Side-chain changes in a minibinder designed against PSHAb0060

The target is the probable transcriptional regulatory protein PSHAb0060 from Pseudoalteromonas translucida.

Target sequence: MGRAFEVRKSSMAKTANAKTKVNSKYGKEIYVAAKNGEPDPDVNQTLRRLIEKAKKDQVPAHVIEKAIEKAAGGAGEDYSTARYEGYGPGNCMVIVDCLTDNPNRTIKDVRLPFTKTDSKIGTPGCVAHMFDHFAVLGFSGDDDEVVLEALMMADVDVTDVEVEDGKVSVFAPHTEYFKAKTALEEAFEGINFEVDEITFVPQVHIEITDEEVIANFDKFITMLEDCDDVQNIYHNAIIKN

Starting binder sequence: HSKKYKIIVPPGEVESGEEAERIVLEMNKRGLVNIKEEDYVFVFKHGDSFILVVADDGELWQSTIENVTEEKLIRLLEK

Modelled complex:
Amino acid sequence: MGRAFEVRKSSMAKTANAKTKVNSKYGKEIYVAAKNGEPDPDVNQTLRRLIEKAKKDQVPAHVIEKAIEKAAGGAGEDYSTARYEGYGPGNCMVIVDCLTDNPNRTIKDVRLPFTKTDSKIGTPGCVAHMFDHFAVLGFSGDDDEVVLEALMMADVDVTDVEVEDGKVSVFAPHTEYFKAKTALEEAFEGINFEVDEITFVPQVHIEITDEEVIANFDKFITMLEDCDDVQNIYHNAIIKN
Amino acid sequence: HSKKYKIIVPPGEVESGEEAERIVLEMNKRGLVNIKEEDYVFVFKHGDSFILVVADDGELWQSTIENVTEEKLIRLLEK
Repeated sequence: MGRAFEVRKSSMAKTANAKTKVNSKYGKEIYVAAKNGEPDPDVNQTLRRLIEKAKKDQVPAHVIEKAIEKAAGGAGEDYSTARYEGYGPGNCMVIVDCLTDNPNRTIKDVRLPFTKTDSKIGTPGCVAHMFDHFAVLGFSGDDDEVVLEALMMADVDVTDVEVEDGKVSVFAPHTEYFKAKTALEEAFEGINFEVDEITFVPQVHIEITDEEVIANFDKFITMLEDCDDVQNIYHNAIIKN
Repeated sequence: HSKKYKIIVPPGEVESGEEAERIVLEMNKRGLVNIKEEDYVFVFKHGDSFILVVADDGELWQSTIENVTEEKLIRLLEK
């Protein structure tokens, strides 16, 4: 067995691990949404959204079904929501959202990326106020006036509609997500959302250009993404090579 | 290599992470705890959630925890 074979074997294992992590993250989110509400997507909008998103990201049906069954059974893990806020490499602002059944593990796992990059965990609320909690819906189009009219006709509290390079991006408060999405789906038959997010959007960005800081940022994000308890990482860094 | 923390549940509620930190530092100054020699998790009630202040090697780290009862949280931390 030569070096070329070992490189291929390692690459295949890495690809399999990446898919397993995506499936695990969706499974956990679906489980929590089904357990915290009704386990029926016909009456639980949050669950329905997660299932649709998971299917679009090619999560196997059995992963989705197992998560719902486990939630409906009532004997599974009780996940808590943990949030860490602080400053990453280059003094970027960072929010780390976790779903955990073992707070002691989560505390240790999340702190390590900060410690290893000489970054700082702050107090709750230290950076969250510098992000907006938005629904962001992106699709093909070039006419922001028609889009804005459709949203206004449906009484959506839209924050902004942007058009660039044949793409429309709708920004609304996160609480307007379902109303905004429904309005767009009714107004534009066959609409395909290339961006469909409920996320924290930073009010300001920081550009990172120094090669050493970029390397630390990549290490920081990679280590956080490798934490099983970490579900979402939000930050305001823009990497400029 | 699971590290166990001594769990402290200070009375009352806090309005912020800054207030929680001040309380921990005052307890340490008064000798009620010793964050240089021992590791702690302080569980503060904060509305419908909790603020955790973790003292580890003399450094303080904080997070918020939601969707859990105080009793359940303490049990999970004791593991």

All structures and outcomes described here are computational predictions, and none comes from an experiment.

The first step combines two binder mutations: Tyr5→Asp, in a loop, and Glu18→Asn, in the first helix. Tyr5 hydrogen-bonds to the target's Lys108, and Glu18 to its Thr123. The variant ranks far worse, and the starting design remains the current lead. No reliable binding pose emerges. Both shorter side chains may fall short of their partners, but their effects cannot be separated.

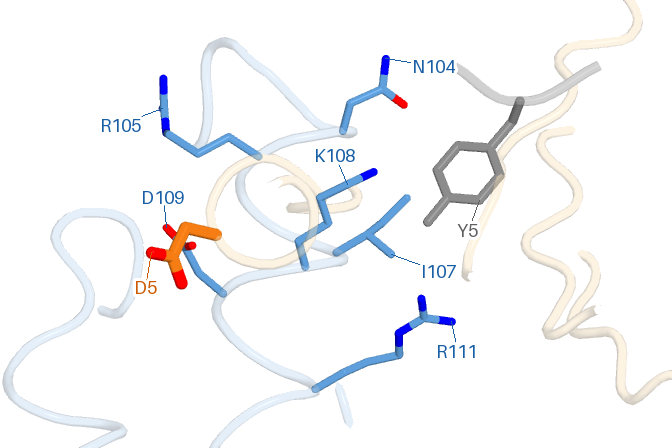
Tyr5→Asp, superimposed on the earlier pose near the target's Lys108, with the old side chain gray, the new one orange and target residues blue. The close-ups each come from a single predicted structure, whose polar contacts are dashed; some don't hold up in repeat predictions, and the text doesn't count them.

Gln62→Phe alters a residue of the binder's fourth strand that rests against the target's Thr123 and Pro124. The mutation is predicted to stabilize the complex greatly and enters the current lead. Phe62 keeps both contacts and reaches Gly122, while the binder's Trp61 gains the target's Thr115. An aromatic ring probably covers this glycine- and proline-containing loop better than a flexible polar amide.

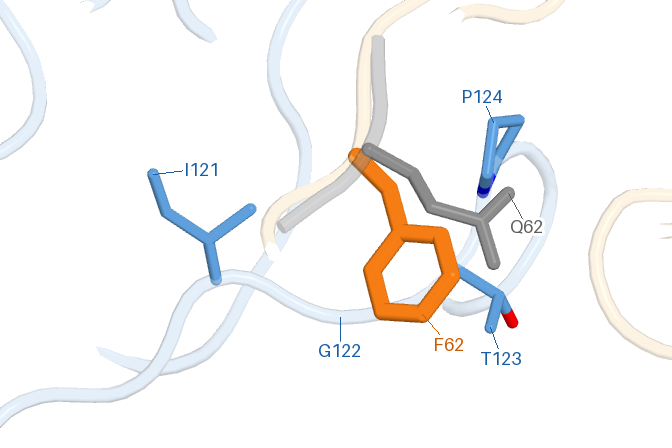
Gln62→Phe beside target residues Ile121 to Pro124.

In the binder's third strand, Asp56→Tyr replaces a residue that both packs against the target's Arg111 and forms a salt bridge with it. This design scores below the current lead and is set aside. Tyrosine still lies against the arginine but is uncharged, suggesting that packing cannot replace the ion pair.

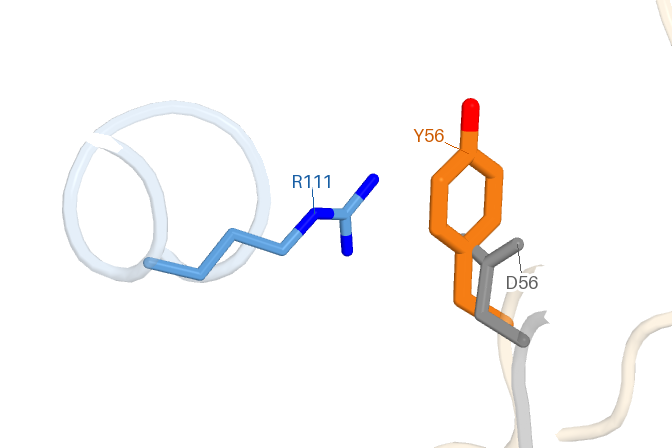
Asp56→Tyr with the target's Arg111.

On the same strand, Leu52→Trp enlarges a side chain that only grazes the target's Ile107. Strong destabilization is predicted, so leucine stays. Trp52 meets the target's Pro103 and hydrogen-bonds to its Asn104, and the binder's Ile65 also reaches Pro103, although its Val68 loses the target's Ser80. The added contacts do not explain the decline; the bulky indole may crowd its surroundings.

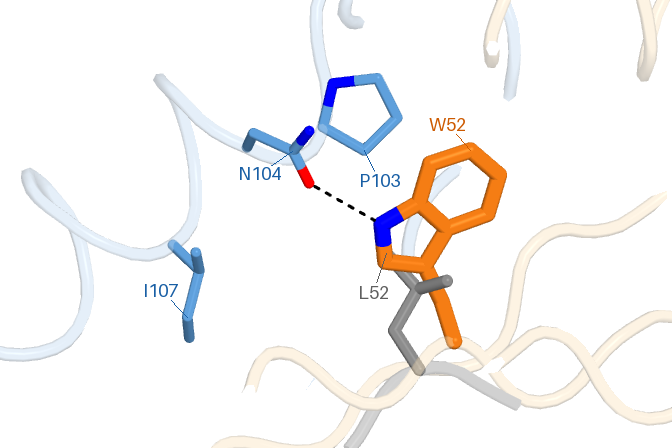
Leu52→Trp near the target's Pro103, Asn104 and Ile107.

The next step, Ser63→Met, concerns a fourth-strand residue in contact with the target's Tyr84. It ranks better and is carried forward. Methionine spans the target's Tyr84 and Ile107, plausibly filling a hydrophobic space between strand and helix that serine leaves open. The binder's Tyr5 also meets Ile107, its Thr64 touches the target's Pro124, and its Ile65 trades the target's Ala82 for Ser80.

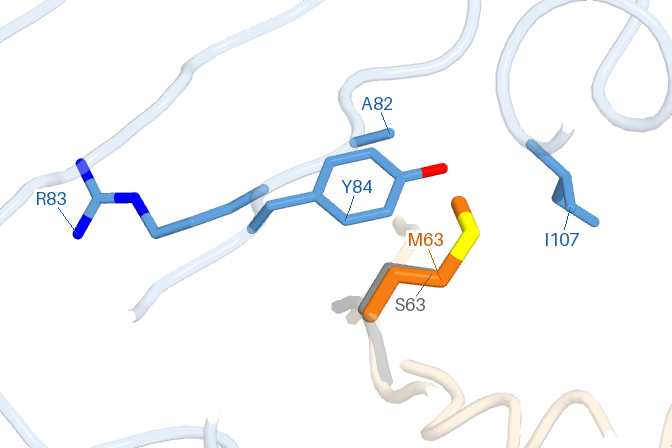
Ser63→Met among the target's Ala82, Arg83, Tyr84 and Ile107.

Asn67→Asp places a charge on a binder loop residue that hydrogen-bonds to the target's Thr81. The ranking hardly moves, and asparagine is retained. Aspartate makes a hydrogen bond to the same threonine, so either similarly shaped side chain appears adequate.

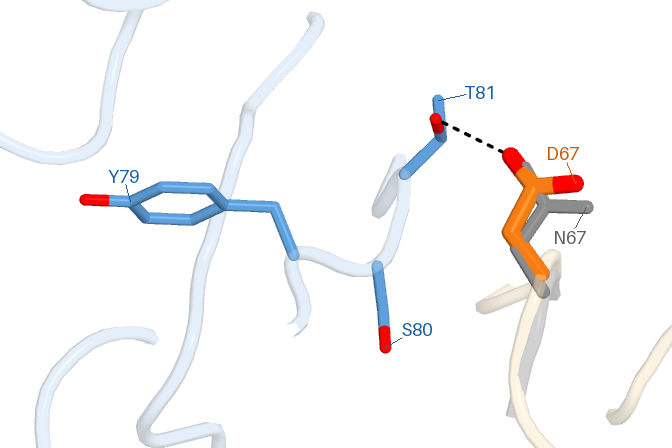
Asn67→Asp beside the target's Tyr79, Ser80 and Thr81.

Trp61→Arg and Phe62→Leu together change adjacent aromatics on the binder's fourth strand. Trp61 contacts the target's Arg111, Thr115 and Ile121, while Phe62 covers its Gly122 to Pro124. The pair scores far below the current lead and is discarded. The model cannot place this binder confidently. Lost aromatic surface and a positive charge beside Arg111 are both plausible causes, though neither mutation is tested alone.

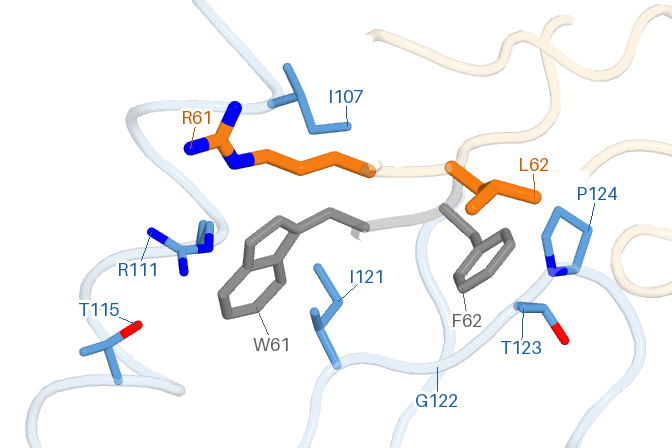
Trp61→Arg and Phe62→Leu with the target's Arg111, Thr115 and Ile121 to Pro124.

Further along that strand, Ile65→Arg affects a residue lying against the target's Ser80. It is predicted to destabilize the complex severely and is not kept. Without a dependable pose the cause is uncertain, but a long, charged side chain may be hard to accommodate where a compact hydrophobic one sits.

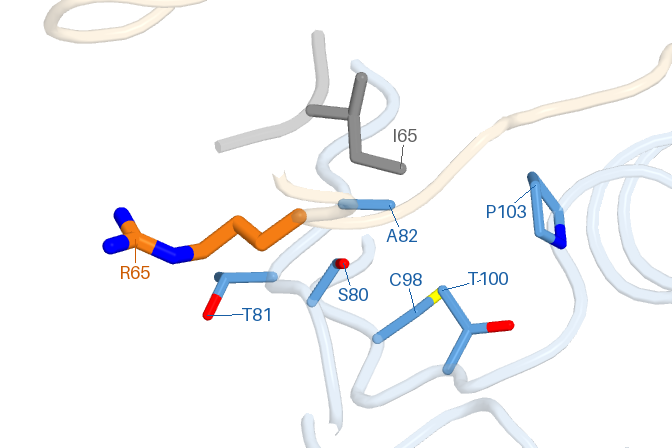
Ile65→Arg superimposed on the earlier pose near the target's Ser80, Ala82 and Pro103.

Glu66→Ser comes paired with Leu77→Phe. The binder's Glu66 forms a main-chain hydrogen bond with the target's Thr81; Leu77, in the second helix, touches the target's Pro103 and hydrogen-bonds through backbone to its Asn104. The variant scores above the current lead and replaces it. Ser66 preserves the main-chain bond, which needs no particular side chain, and Phe77 packs against both Pro103 and Asn104.

The wider interface shifts as well. The binder's Gly17 gains a main-chain bond to the target's Pro124, its Glu21 meets Thr123 as its Glu18 loses the hydrogen bond there, and its Trp61 takes up contact with the target's Ile107 as Tyr5 lets go. The binder's Lys3 no longer sits near the like-charged target Arg111. The larger ring may contribute, but the gain belongs to the two mutations jointly.

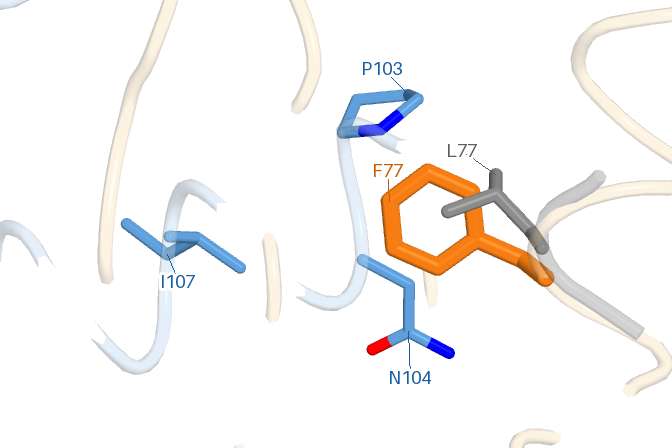
Leu77→Phe near the target's Pro103, Asn104 and Ile107.

Another step joins Glu18→Met with Ile65→Thr. The binder's Glu18 now only brushes the target's Thr123 and Pro124, whereas Ile65 contacts its Ser80 and Pro103. The result ranks far worse, and both mutations are dropped. No convincing pose is found. Polarity at position 65 would fit the arginine result, yet position 18 has also changed in two poorly ranked variants, so the cause remains open.

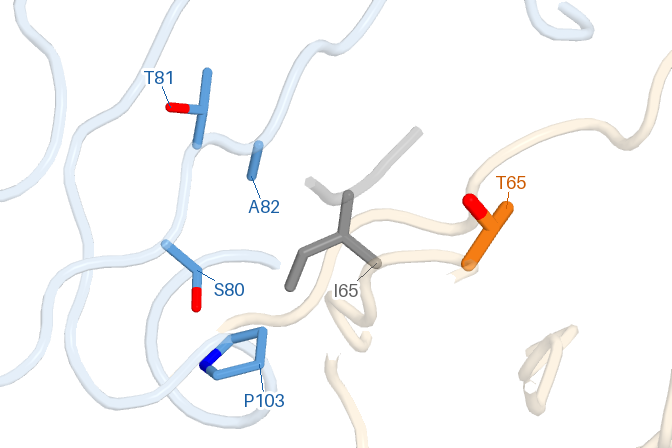
Ile65→Thr superimposed on the earlier pose near the target's Ser80, Thr81, Ala82 and Pro103.

Leu76→Gln modifies a residue of the binder's second helix that leans on the target's Pro103. Predicted stability is essentially unchanged, and the current lead stands. Glutamine keeps that contact and hydrogen-bonds to the backbone of the target's Asp101. The binder's Ile65 moves from the target's Ser80 and Pro103 to Ala82, and its Val68 picks up Ser80. These gains and losses may simply balance.

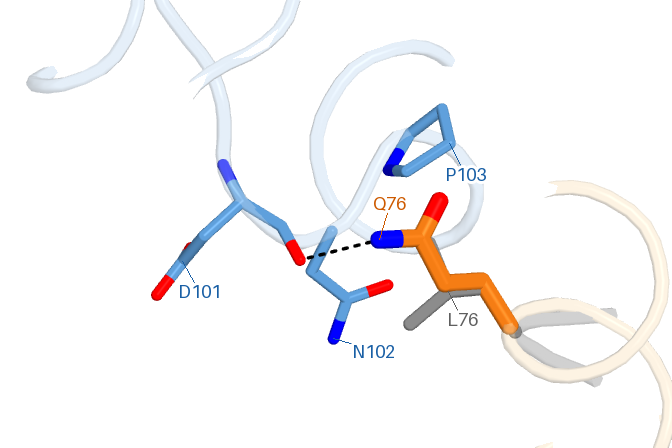
Leu76→Gln beside the target's Asp101, Asn102 and Pro103.

Lys72→Glu and Phe77→Ala both fall in that helix, where Lys72 forms a salt bridge with the target's Asp78 and Phe77 covers its Pro103 and Asn104. The combination is predicted to destabilize the complex and is rejected. Glu72 sets one negative charge near another, Ala77 offers only a backbone hydrogen bond to Asn104, and the binder's Ile65 again shifts to the target's Ala82. Repulsion, reduced packing or both could account for the decline.

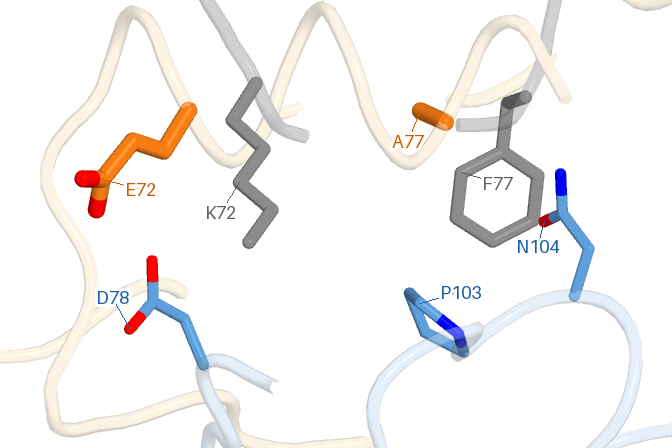
Lys72→Glu and Phe77→Ala with the target's Asp78, Pro103 and Asn104.

In the binder's first helix, Glu21→Gly removes a side chain that rests on the target's Thr123. The design scores far below the current lead, which keeps its glutamate. Gly21 makes no lasting contact, and the bond between the binder's Gly17 and the target's Pro124 disappears, although the binder's Lys3 gains a backbone bond to the target's Asn104. Glycine favors helices poorly, so it may loosen this segment as well as removing packing.

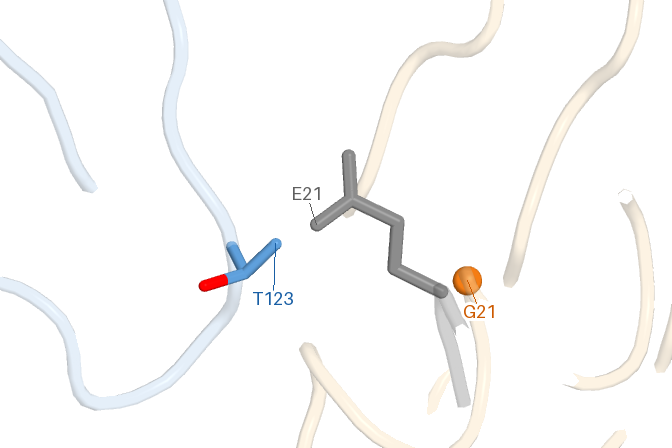
Glu21→Gly beside the target's Thr123.

Ile51→Val shortens a third-strand binder residue that contacts the target's Pro124. It ranks about level and is not adopted. Valine, also branched and well suited to strands, still reaches the proline, so the extra carbon seems dispensable.

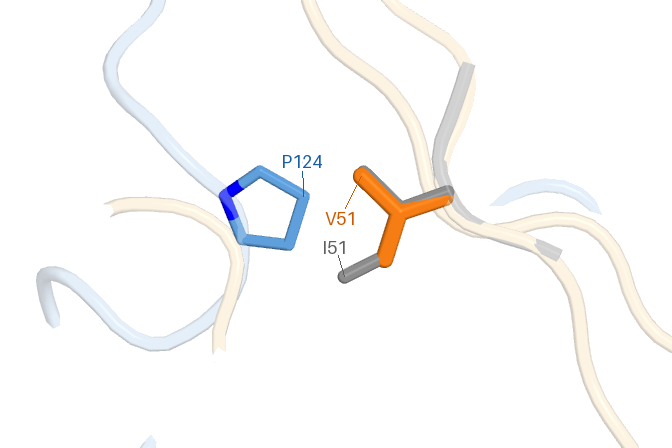
Ile51→Val beside the target's Pro124.

Tyr5→Lys revisits a binder position that by now only skims the target's Asn104 and Lys108. No appreciable change is predicted, and tyrosine remains. Lysine is equally peripheral, suggesting that the ring matters little in this design, though this does not settle the effect of aspartate in the starting one.

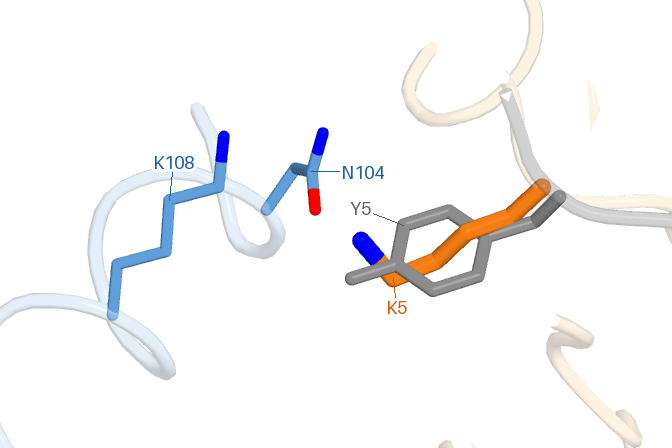
Tyr5→Lys near the target's Asn104 and Lys108.

Leu32→Glu changes a binder loop residue with no persistent target contact. The variant scores on a par with the current lead and is not taken up. Glutamate also stays clear of the target, which probably explains the indifference.

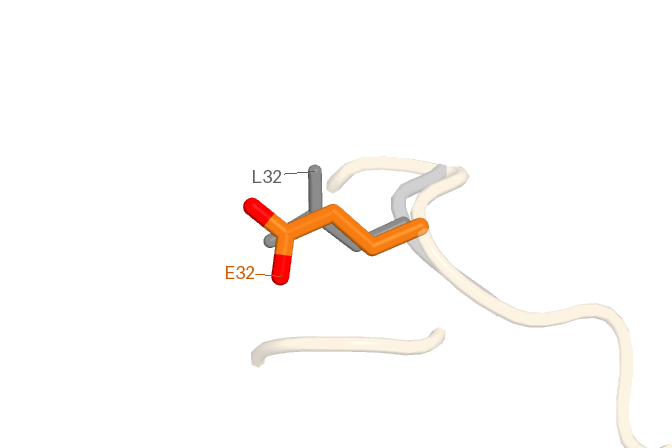
Leu32→Glu, with no target residue close enough to be drawn.

The best design overall carries Gln62→Phe, Ser63→Met, Glu66→Ser and Leu77→Phe. It ranks far better than the starting binder, and its interface is predicted with confidence.

Final binder sequence: HSKKYKIIVPPGEVESGEEAERIVLEMNKRGLVNIKEEDYVFVFKHGDSFILVVADDGELWFMTISNVTEEKLIRLFEK

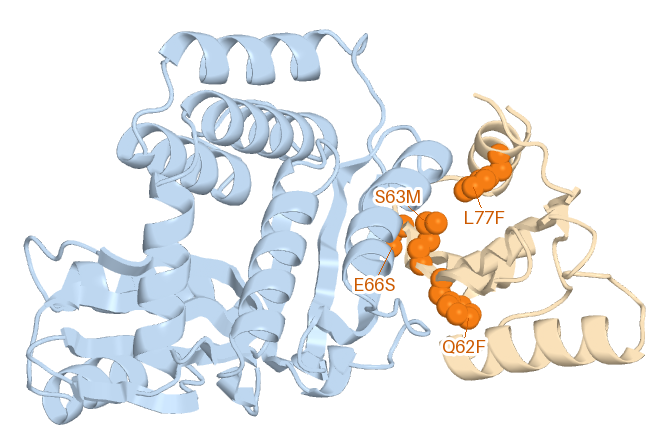
The final complex, with the target pale blue, the binder pale orange and side chains that differ from the start as orange spheres.

Against this target, the predictions favor a binder strand that pairs through the main chain of positions 64 and 66 with the target's Arg83 and Thr81, and that carries substantial nonpolar side chains. Phenylalanine at 62 suits the target's Gly122 to Pro124 loop, and methionine at 63 suits its Tyr84 and Ile107. Tryptophan at 61, isoleucine at 65 and phenylalanine at 77 complete the packing, although the evidence for these comes partly or wholly from paired mutations.

Around this core, the predictions favor aspartate at binder position 56 opposite the target's Arg111, a helix-compatible side chain at 21 that reaches its Thr123 and, less certainly, lysine at 72 opposite its Asp78. Binder positions 5, 32, 51, 67 and 76 each tolerate at least one substitution. The changes to avoid are tryptophan at 52, arginine at 65, glycine at 21, tyrosine in place of the charge at 56, and loss of both aromatics at 61 and 62.